Single swaps in a minibinder against a DUF86 domain-containing protein

The binder covers a mostly helical surface of a DUF86 domain-containing protein from Bacteroidales. A hydrophobic patch lies at the middle of this surface, with an acidic stretch along one helix, a short loop and a few basic side chains around it. The binder, a helical chain of 93 residues, lays its third helix across the patch.

Target sequence: MKDDRPYIDHILQAITKIRKYTENLTREEFENDELIQDAVIRNIEIIGEATKNLSKEFRKIHSNVPWRAMSGMRDKLIHDYVGIDFDVVWETIKEDMPILEDALKDL

Starting binder sequence: MKKLSEEKKKEREEAKELFEFAKEFLKEYLDKKYGKDFKNKKEARIAFVFRKMLLRTLVHEAVKKEEFKGLSRKEKLKVIKKNADEMLKKYDQ

The predicted pose of the binder on its target:
Amino acid sequence: MKDDRPYIDHILQAITKIRKYTENLTREEFENDELIQDAVIRNIEIIGEATKNLSKEFRKIHSNVPWRAMSGMRDKLIHDYVGIDFDVVWETIKEDMPILEDALKDL
Amino acid sequence: MKKLSEEKKKEREEAKELFEFAKEFLKEYLDKKYGKDFKNKKEARIAFVFRKMLLRTLVHEAVKKEEFKGLSRKEKLKVIKKNADEMLKKYDQ
Repeated sequence: MKDDRPYIDHILQAITKIRKYTENLTREEFENDELIQDAVIRNIEIIGEATKNLSKEFRKIHSNVPWRAMSGMRDKLIHDYVGIDFDVVWETIKEDMPILEDALKDL
Repeated sequence: MKKLSEEKKKEREEAKELFEFAKEFLKEYLDKKYGKDFKNKKEARIAFVFRKMLLRTLVHEAVKKEEFKGLSRKEKLKVIKKNADEMLKKYDQ
């Protein structure tokens, strides 16, 4: 079996960084901080790329996980800079990333 | 001006409301796809949260479209349901 653990670790590290960068910000502060926005976007890209590198065997073992939806999330969030909806990004960070992080730690 | 407009505030409120509807649709979709016992499985949180993130984007995109803004509430819910079903099936193939 290919070793997929490093890719899961990359996903977890990226989520941890995103949460750390934004944990003490208000929504308004995030919306006005281009450096933090760029750092968040970069880590979302890392999540998407690491997901794409997971082996078919790993994805088959965890077939209840919608790995294609995770790749689709990245494409929707960061398709291009003009198209990024930072309302979606902020809500994803605050409402979804903690759940995803906890769930991925159990894999 | 960086200050949030009244139109943007209304947009966020509508997106929040429609997203709650989309989440209920997602619960039904997963029950149909995997059976009602699936919510008790170890991987159910991951399966739900990934699809939830896609539906969040879908709802925010919809509320910005002019043709959507002119619809009745009943029509808006039909559009969200149809688009959510199409998106979920696309990414679950």

All structures and outcomes here express how a prediction model sees the interface, and none comes from an experiment. Each design makes one swap in the binder and is compared with the reference, the best design up to that point. A swap is carried forward only if its design becomes the reference.

Swapping arginine 45 to phenylalanine is predicted to impair binding. On the binder's third helix, Arg45 rests against target Ile99 and forms a salt bridge with target Asp102. The ring keeps the hydrophobic contact but cannot pair with the acid, which probably accounts for the decline. Binder Gln93 also loses its backbone hydrogen bond with target Arg68.

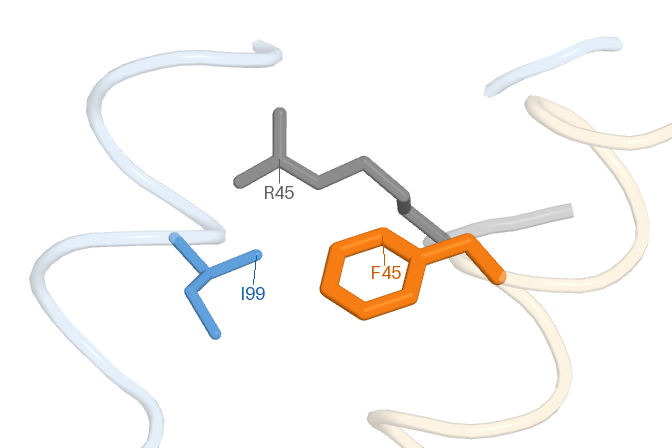
Arginine 45 to phenylalanine beside target Ile99, with the old binder laid onto the new pose, the old side chain gray, the new one orange and target residues blue. Here and below, any dashes link polar atoms that lie close in one sampled model; a bond that most other predictions lack is treated as absent in the text.

Changing glutamine 93 to asparagine, at the binder's C-terminus, outperforms the starting design in silico. Gln93 makes a backbone hydrogen bond with target Arg68, whereas the shorter Asn93 only grazes that residue, so the local contacts do not explain the gain. Packing added elsewhere may contribute, with binder Met53 reaching target Met70 and binder Tyr91 reaching Arg68. This design becomes the reference.

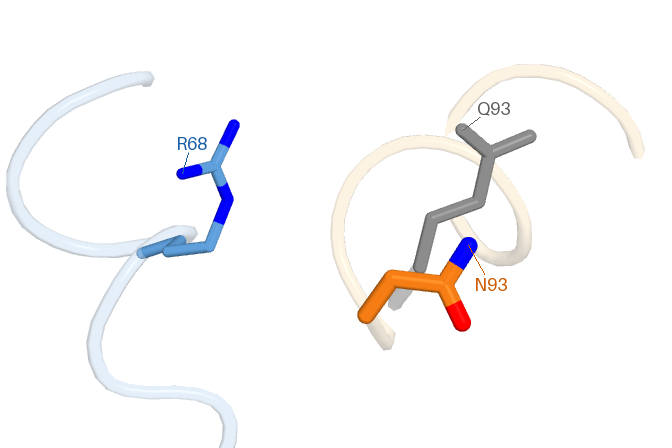
Glutamine 93 to asparagine, with target Arg68.

With arginine 12 to leucine, in the first helix, predicted binding is essentially unchanged. Arg12 forms salt bridges with target Glu31 and Asp87 but also presses against the like charge of target Arg27. Leucine simply rests on Asp87, so lost attraction and relieved repulsion may cancel. Binder Lys2 also picks up contact with target Asn32.

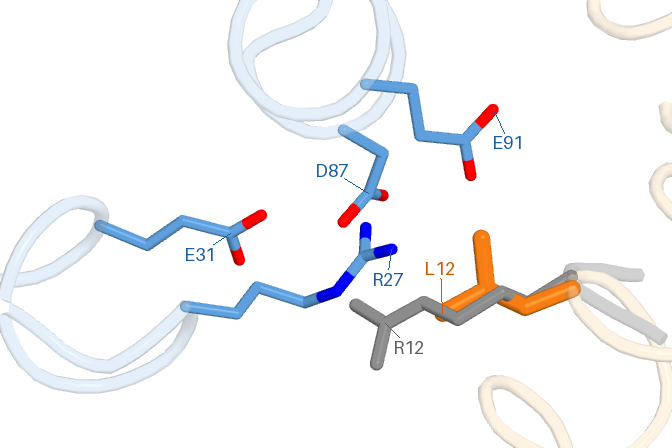
Arginine 12 to leucine, with target Arg27, Glu31, Asp87 and Glu91.

The design carrying tyrosine 34 to threonine underperforms in silico. From the first helix, Tyr34 lies against Asn64 in the target's loop and hydrogen bonds to its backbone. Threonine, probably too short to span the gap, makes no lasting contact. Binder Glu43 engages Asn64 and binder Lys42 pairs with target Asp106, but binder Arg45 and Val49 both give up contacts.

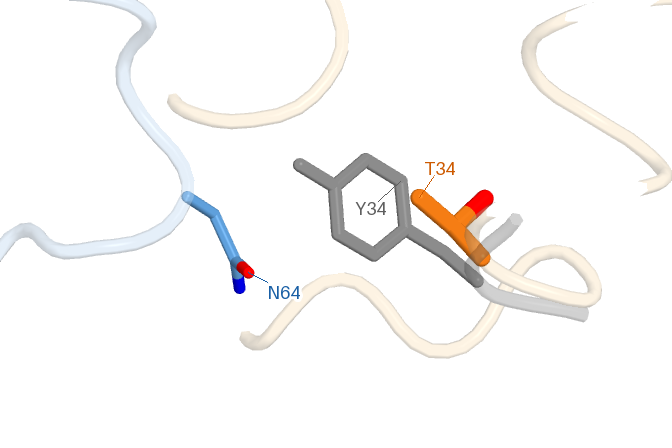
Tyrosine 34 to threonine, with target Asn64.

Replacing phenylalanine 50 with leucine is predicted to improve binding. Phe50, in the third helix, sits among target Val65, Pro66, Trp67, Met70 and Leu100, and leucine retains only Pro66, Met70 and Leu100. Binder Glu43 gains a hydrogen bond to target Asn64, binder Met53 trades target Met70 for Leu100, and binder Leu54 leaves target Met73. An aliphatic side chain may let the helix settle more comfortably than a rigid ring does. The new reference carries Leu50 and Asn93.

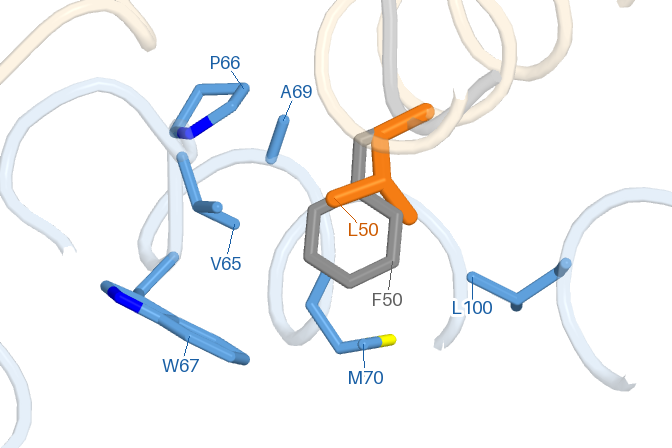
Phenylalanine 50 to leucine, with target Val65, Pro66, Trp67, Ala69, Met70 and Leu100.

Lysine 42 to threonine makes no appreciable difference in silico. Early in the third helix, Lys42 only brushes target Asp106, while threonine sits against both Asp106 and Leu107. Binder Ala47 gains contact with target Pro66, and binder Arg45 loses packing against target Asp102. These small exchanges appear to balance.

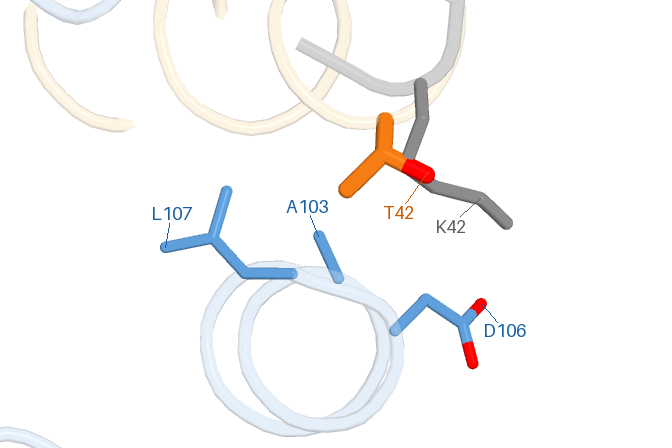
Lysine 42 to threonine, with target Ala103, Asp106 and Leu107.

Shortening valine 49 to alanine is predicted to impair binding. In the middle of the third helix, Val49 fits against target Asp96, Ile99 and Leu100, but alanine reaches only Ile99. Binder Met53 also loses Leu100. Although binder Ile46 takes up contact with Leu100 and binder Ala47 with target Pro66, the hydrophobic center is probably left underfilled.

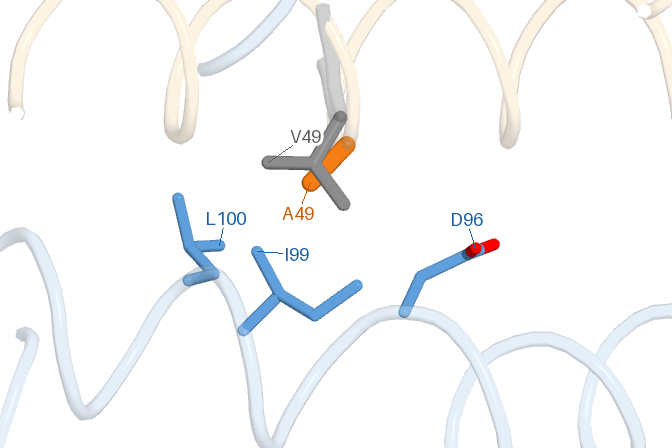
Valine 49 to alanine, with target Asp96, Ile99 and Leu100.

Tyrosine 34 to phenylalanine underperforms the reference in silico. Without the hydroxyl, the hydrogen bond to the backbone of target Asn64 is gone, and the ring lies on target Pro66 instead. Contacts shift elsewhere too, including loss of the salt bridge from binder Lys8 to target Asp87. Together with the threonine result, this suggests that the site needs both the reach of a ring and a polar group at its tip.

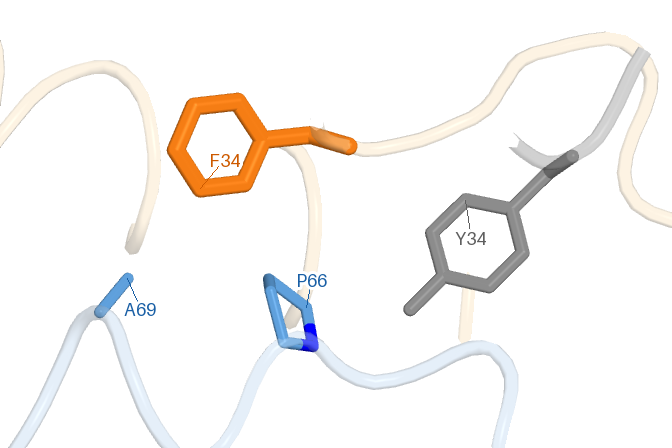
Tyrosine 34 to phenylalanine near target Pro66 and Ala69, with the old binder laid onto the new pose.

Predicted binding holds steady when the swap is lysine 90 to aspartate. This residue in the binder's fifth helix makes a backbone hydrogen bond with target Arg68 both before and after. A main-chain contact need not depend on the side chain, which may be why reversing the charge matters so little.

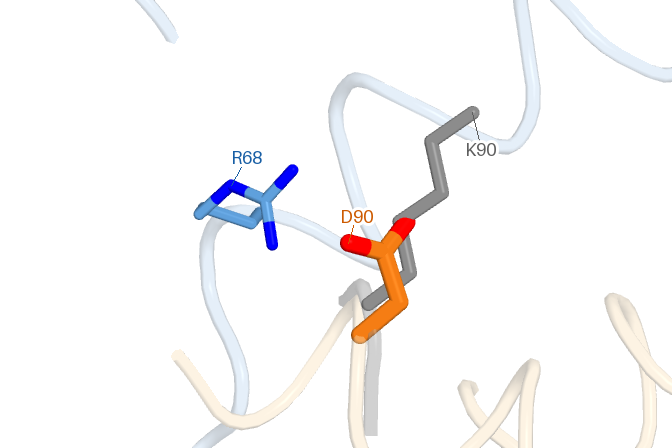
Lysine 90 to aspartate, with target Arg68.

Arginine 12 to leucine, now made on the reference containing Leu50, again performs on a par in silico. The salt bridges with target Glu31 and Asp87 disappear along with the repulsion from target Arg27, leaving leucine against Asp87. This time binder Arg56 also loses its pairing with target Glu95, with no evident cost.

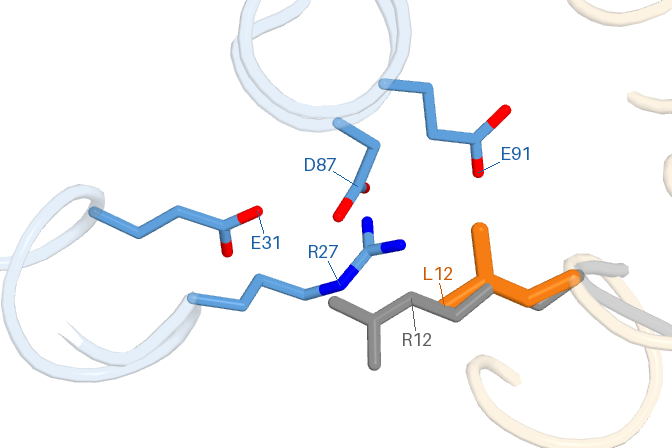
Arginine 12 to leucine in the Leu50 binder, with target Arg27, Glu31, Asp87 and Glu91.

Exchanging lysine 8 for arginine leaves predicted binding about where it was. Lys8, in the first helix, pairs with target Asp87, and arginine pairs with target Glu31 instead. One peripheral salt bridge seems to serve as well as the other.

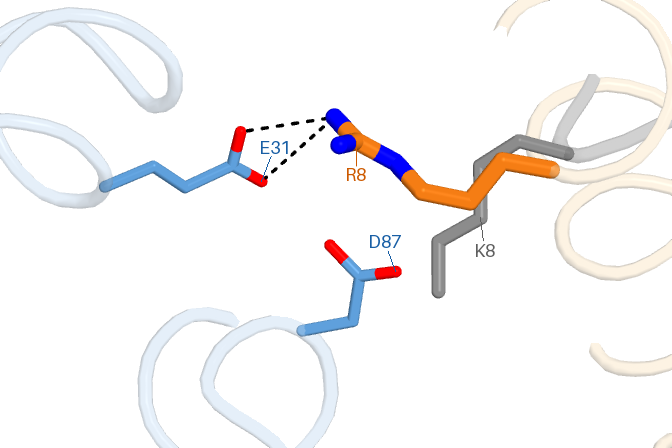
Lysine 8 to arginine, with target Glu31 and Asp87.

The design with threonine 57 to alanine matches the reference in silico. Thr57, in the third helix, contacts target Lys76 and Val88, which alanine only skims, and the salt bridge from binder Arg56 to target Glu95 lapses. Unlike the packing at binder Val49, this packing appears dispensable.

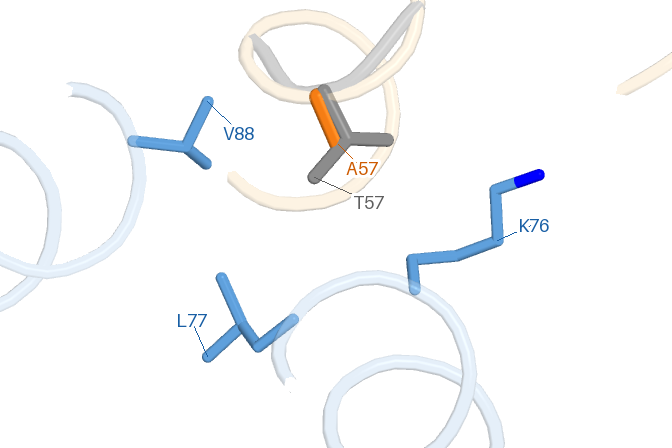
Threonine 57 to alanine, with target Lys76, Leu77 and Val88.

Enlarging tyrosine 34 to tryptophan is predicted to impair binding severely. Like phenylalanine, tryptophan lies on target Pro66 and fails to hydrogen bond with the backbone of Asn64. Binder Glu43 also loses its hold on Asn64 and binder Lys8 its salt bridge with target Asp87, although binder Asp37 and Lys64 gain contacts. The bulkier ring probably disturbs the fit against the loop while failing to replace the hydroxyl.

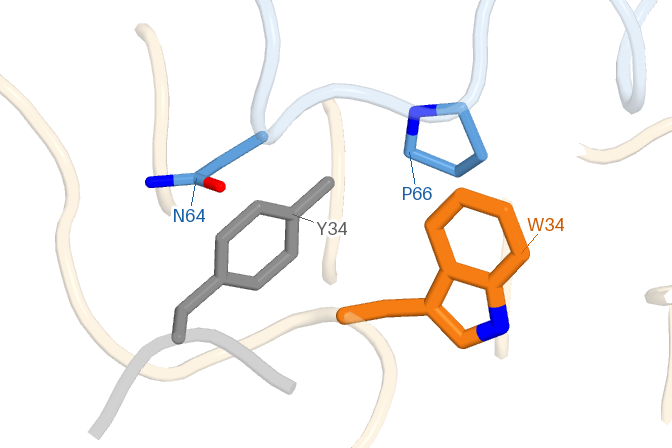
Tyrosine 34 to tryptophan near target Asn64 and Pro66, with the old binder laid onto the new pose.

Leucine 50 to methionine is neutral in silico. Methionine keeps target Pro66, Met70 and Leu100 and adds Val65 and Trp67, the same partners that phenylalanine had. Since it does as well as leucine, touching these extra residues is unlikely to have been the ring's drawback. The site seems to prefer a nonaromatic, adaptable hydrophobic side chain.

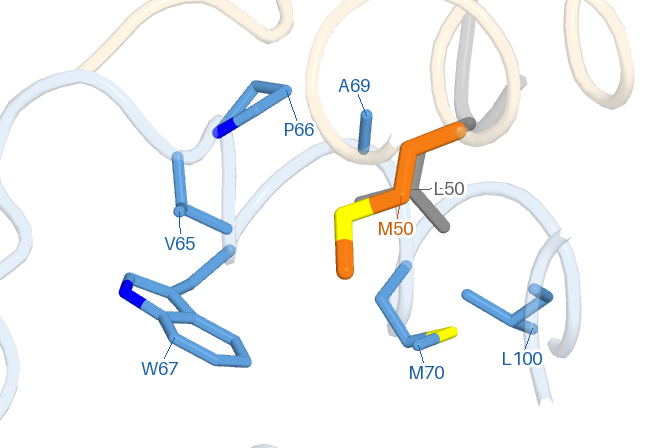
Leucine 50 to methionine, with target Val65, Pro66, Trp67, Ala69, Met70 and Leu100.

Trimming isoleucine 46 to valine has little effect on predicted binding. Ile46, in the third helix, nestles among target Val65, Ala103, Leu104 and Leu107. Valine gives up only Leu107 and remains branched and hydrophobic, which is apparently sufficient here.

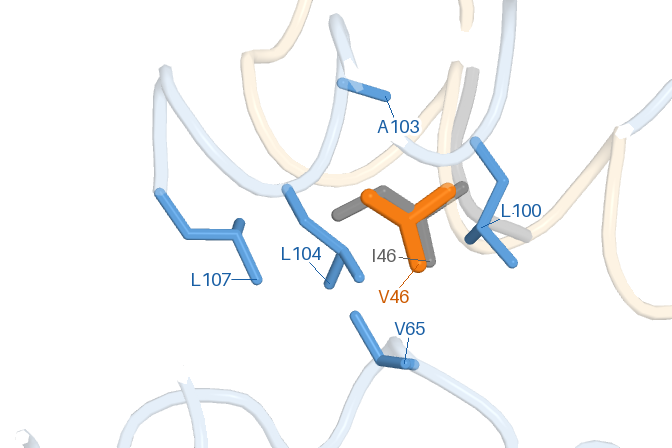
Isoleucine 46 to valine, with target Val65, Leu100, Ala103, Leu104 and Leu107.

With arginine 56 to tyrosine, the design underperforms by a wide margin in silico. Arg56 extends from the third helix over target Val88 and forms salt bridges with target Glu91, Glu95 and Asp96. The variant cannot be placed reliably on the target, so its contacts are unknown. Removing the positive charge from this acidic cluster is a likely cause, and the ring may also fit poorly.

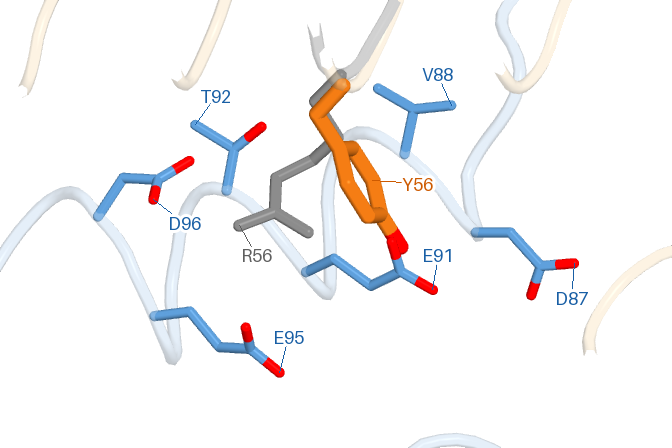
Arginine 56 to tyrosine near target Asp87, Val88, Glu91, Thr92, Glu95 and Asp96, with the variant laid onto the earlier design's pose.

Asparagine 93 to histidine neither improves nor impairs predicted binding. Histidine lies against target Arg68, which the terminal asparagine hardly reaches. Closer contact with Arg68 therefore seems to bring little in itself, consistent with the earlier swap at this position.

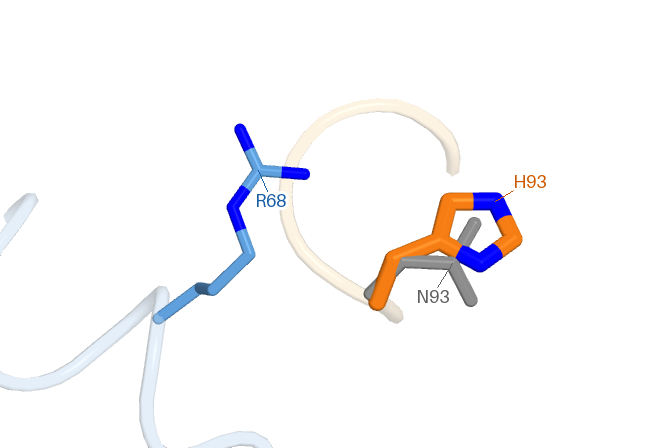
Asparagine 93 to histidine, with target Arg68.

Substituting methionine 1 with phenylalanine gives a design level with the reference in silico. Neither side chain at the binder's N-terminus stays in contact with the target. The salt bridges from binder Lys8 to target Asp87 and from binder Arg56 to target Glu95 both drop out, suggesting that neither is essential.

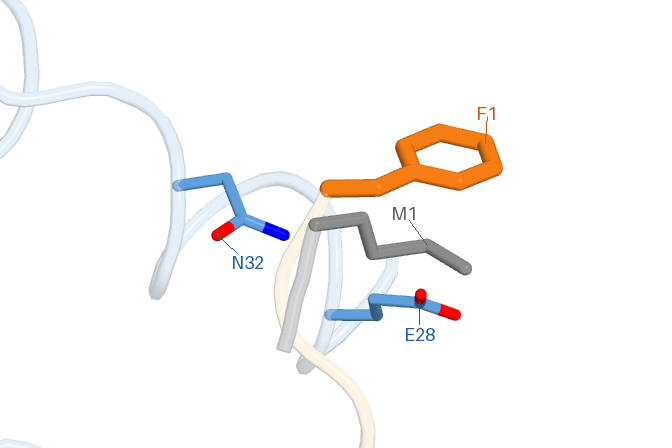
Methionine 1 to phenylalanine, with target Glu28 and Asn32.

For lysine 52 to threonine, predicted binding stays much the same. Lys52, in the third helix, lies against target Asp96 and forms a salt bridge with it, while threonine makes only glancing contact. Binder Arg45 loses packing on target Asp102, and binder Arg56 lets go of target Glu95. Arg56 still pairs with Asp96, which may make the lysine redundant.

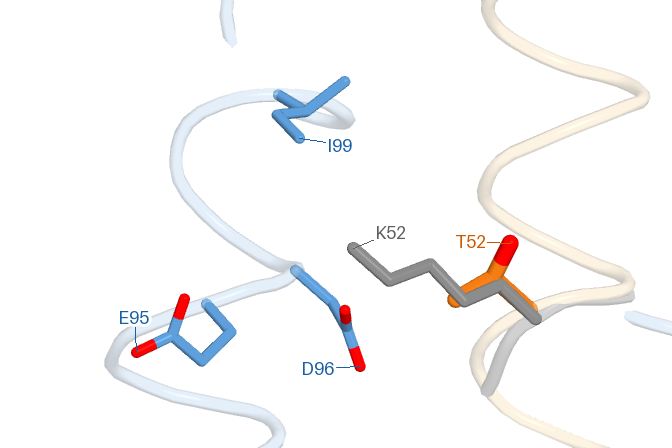
Lysine 52 to threonine, with target Glu95, Asp96 and Ile99.

The best design overall carries glutamine 93 to asparagine and phenylalanine 50 to leucine. It outperforms the starting design in silico, and its interface is modelled with confidence.

Final binder sequence: MKKLSEEKKKEREEAKELFEFAKEFLKEYLDKKYGKDFKNKKEARIAFVLRKMLLRTLVHEAVKKEEFKGLSRKEKLKVIKKNADEMLKKYDN

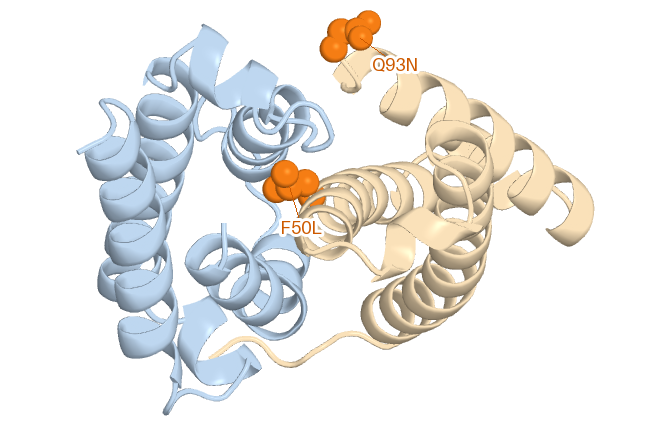
The whole final complex, with the target pale blue, the binder pale orange and the side chains that differ from the start shown as orange spheres.

For this target, the predictions favor a helix that fills the hydrophobic patch with medium-sized aliphatic side chains. Binder position 46 takes isoleucine or valine against target Val65, Ala103 and Leu104. Position 49 does better with valine than alanine against target Ile99 and Leu100, and position 50 suits leucine or methionine against target Pro66, Met70 and Leu100. Binder Met53 and Leu54 extend this face but are untested.

Around the patch, the predictions favor arginine at binder position 56 facing target Glu91, Glu95 and Asp96, arginine at 45 facing target Asp102, and tyrosine at 34 hydrogen bonding to the backbone of target Asn64. Asparagine or histidine serves at 93, for reasons the contacts leave unclear, while binder positions 1, 8, 12, 42, 52, 57 and 90 tolerate the swaps tried. The choices predicted to weaken binding, and so best avoided, are an aromatic ring in place of Arg45 or Arg56, phenylalanine at 50, alanine at 49, and threonine, phenylalanine or especially tryptophan in place of Tyr34.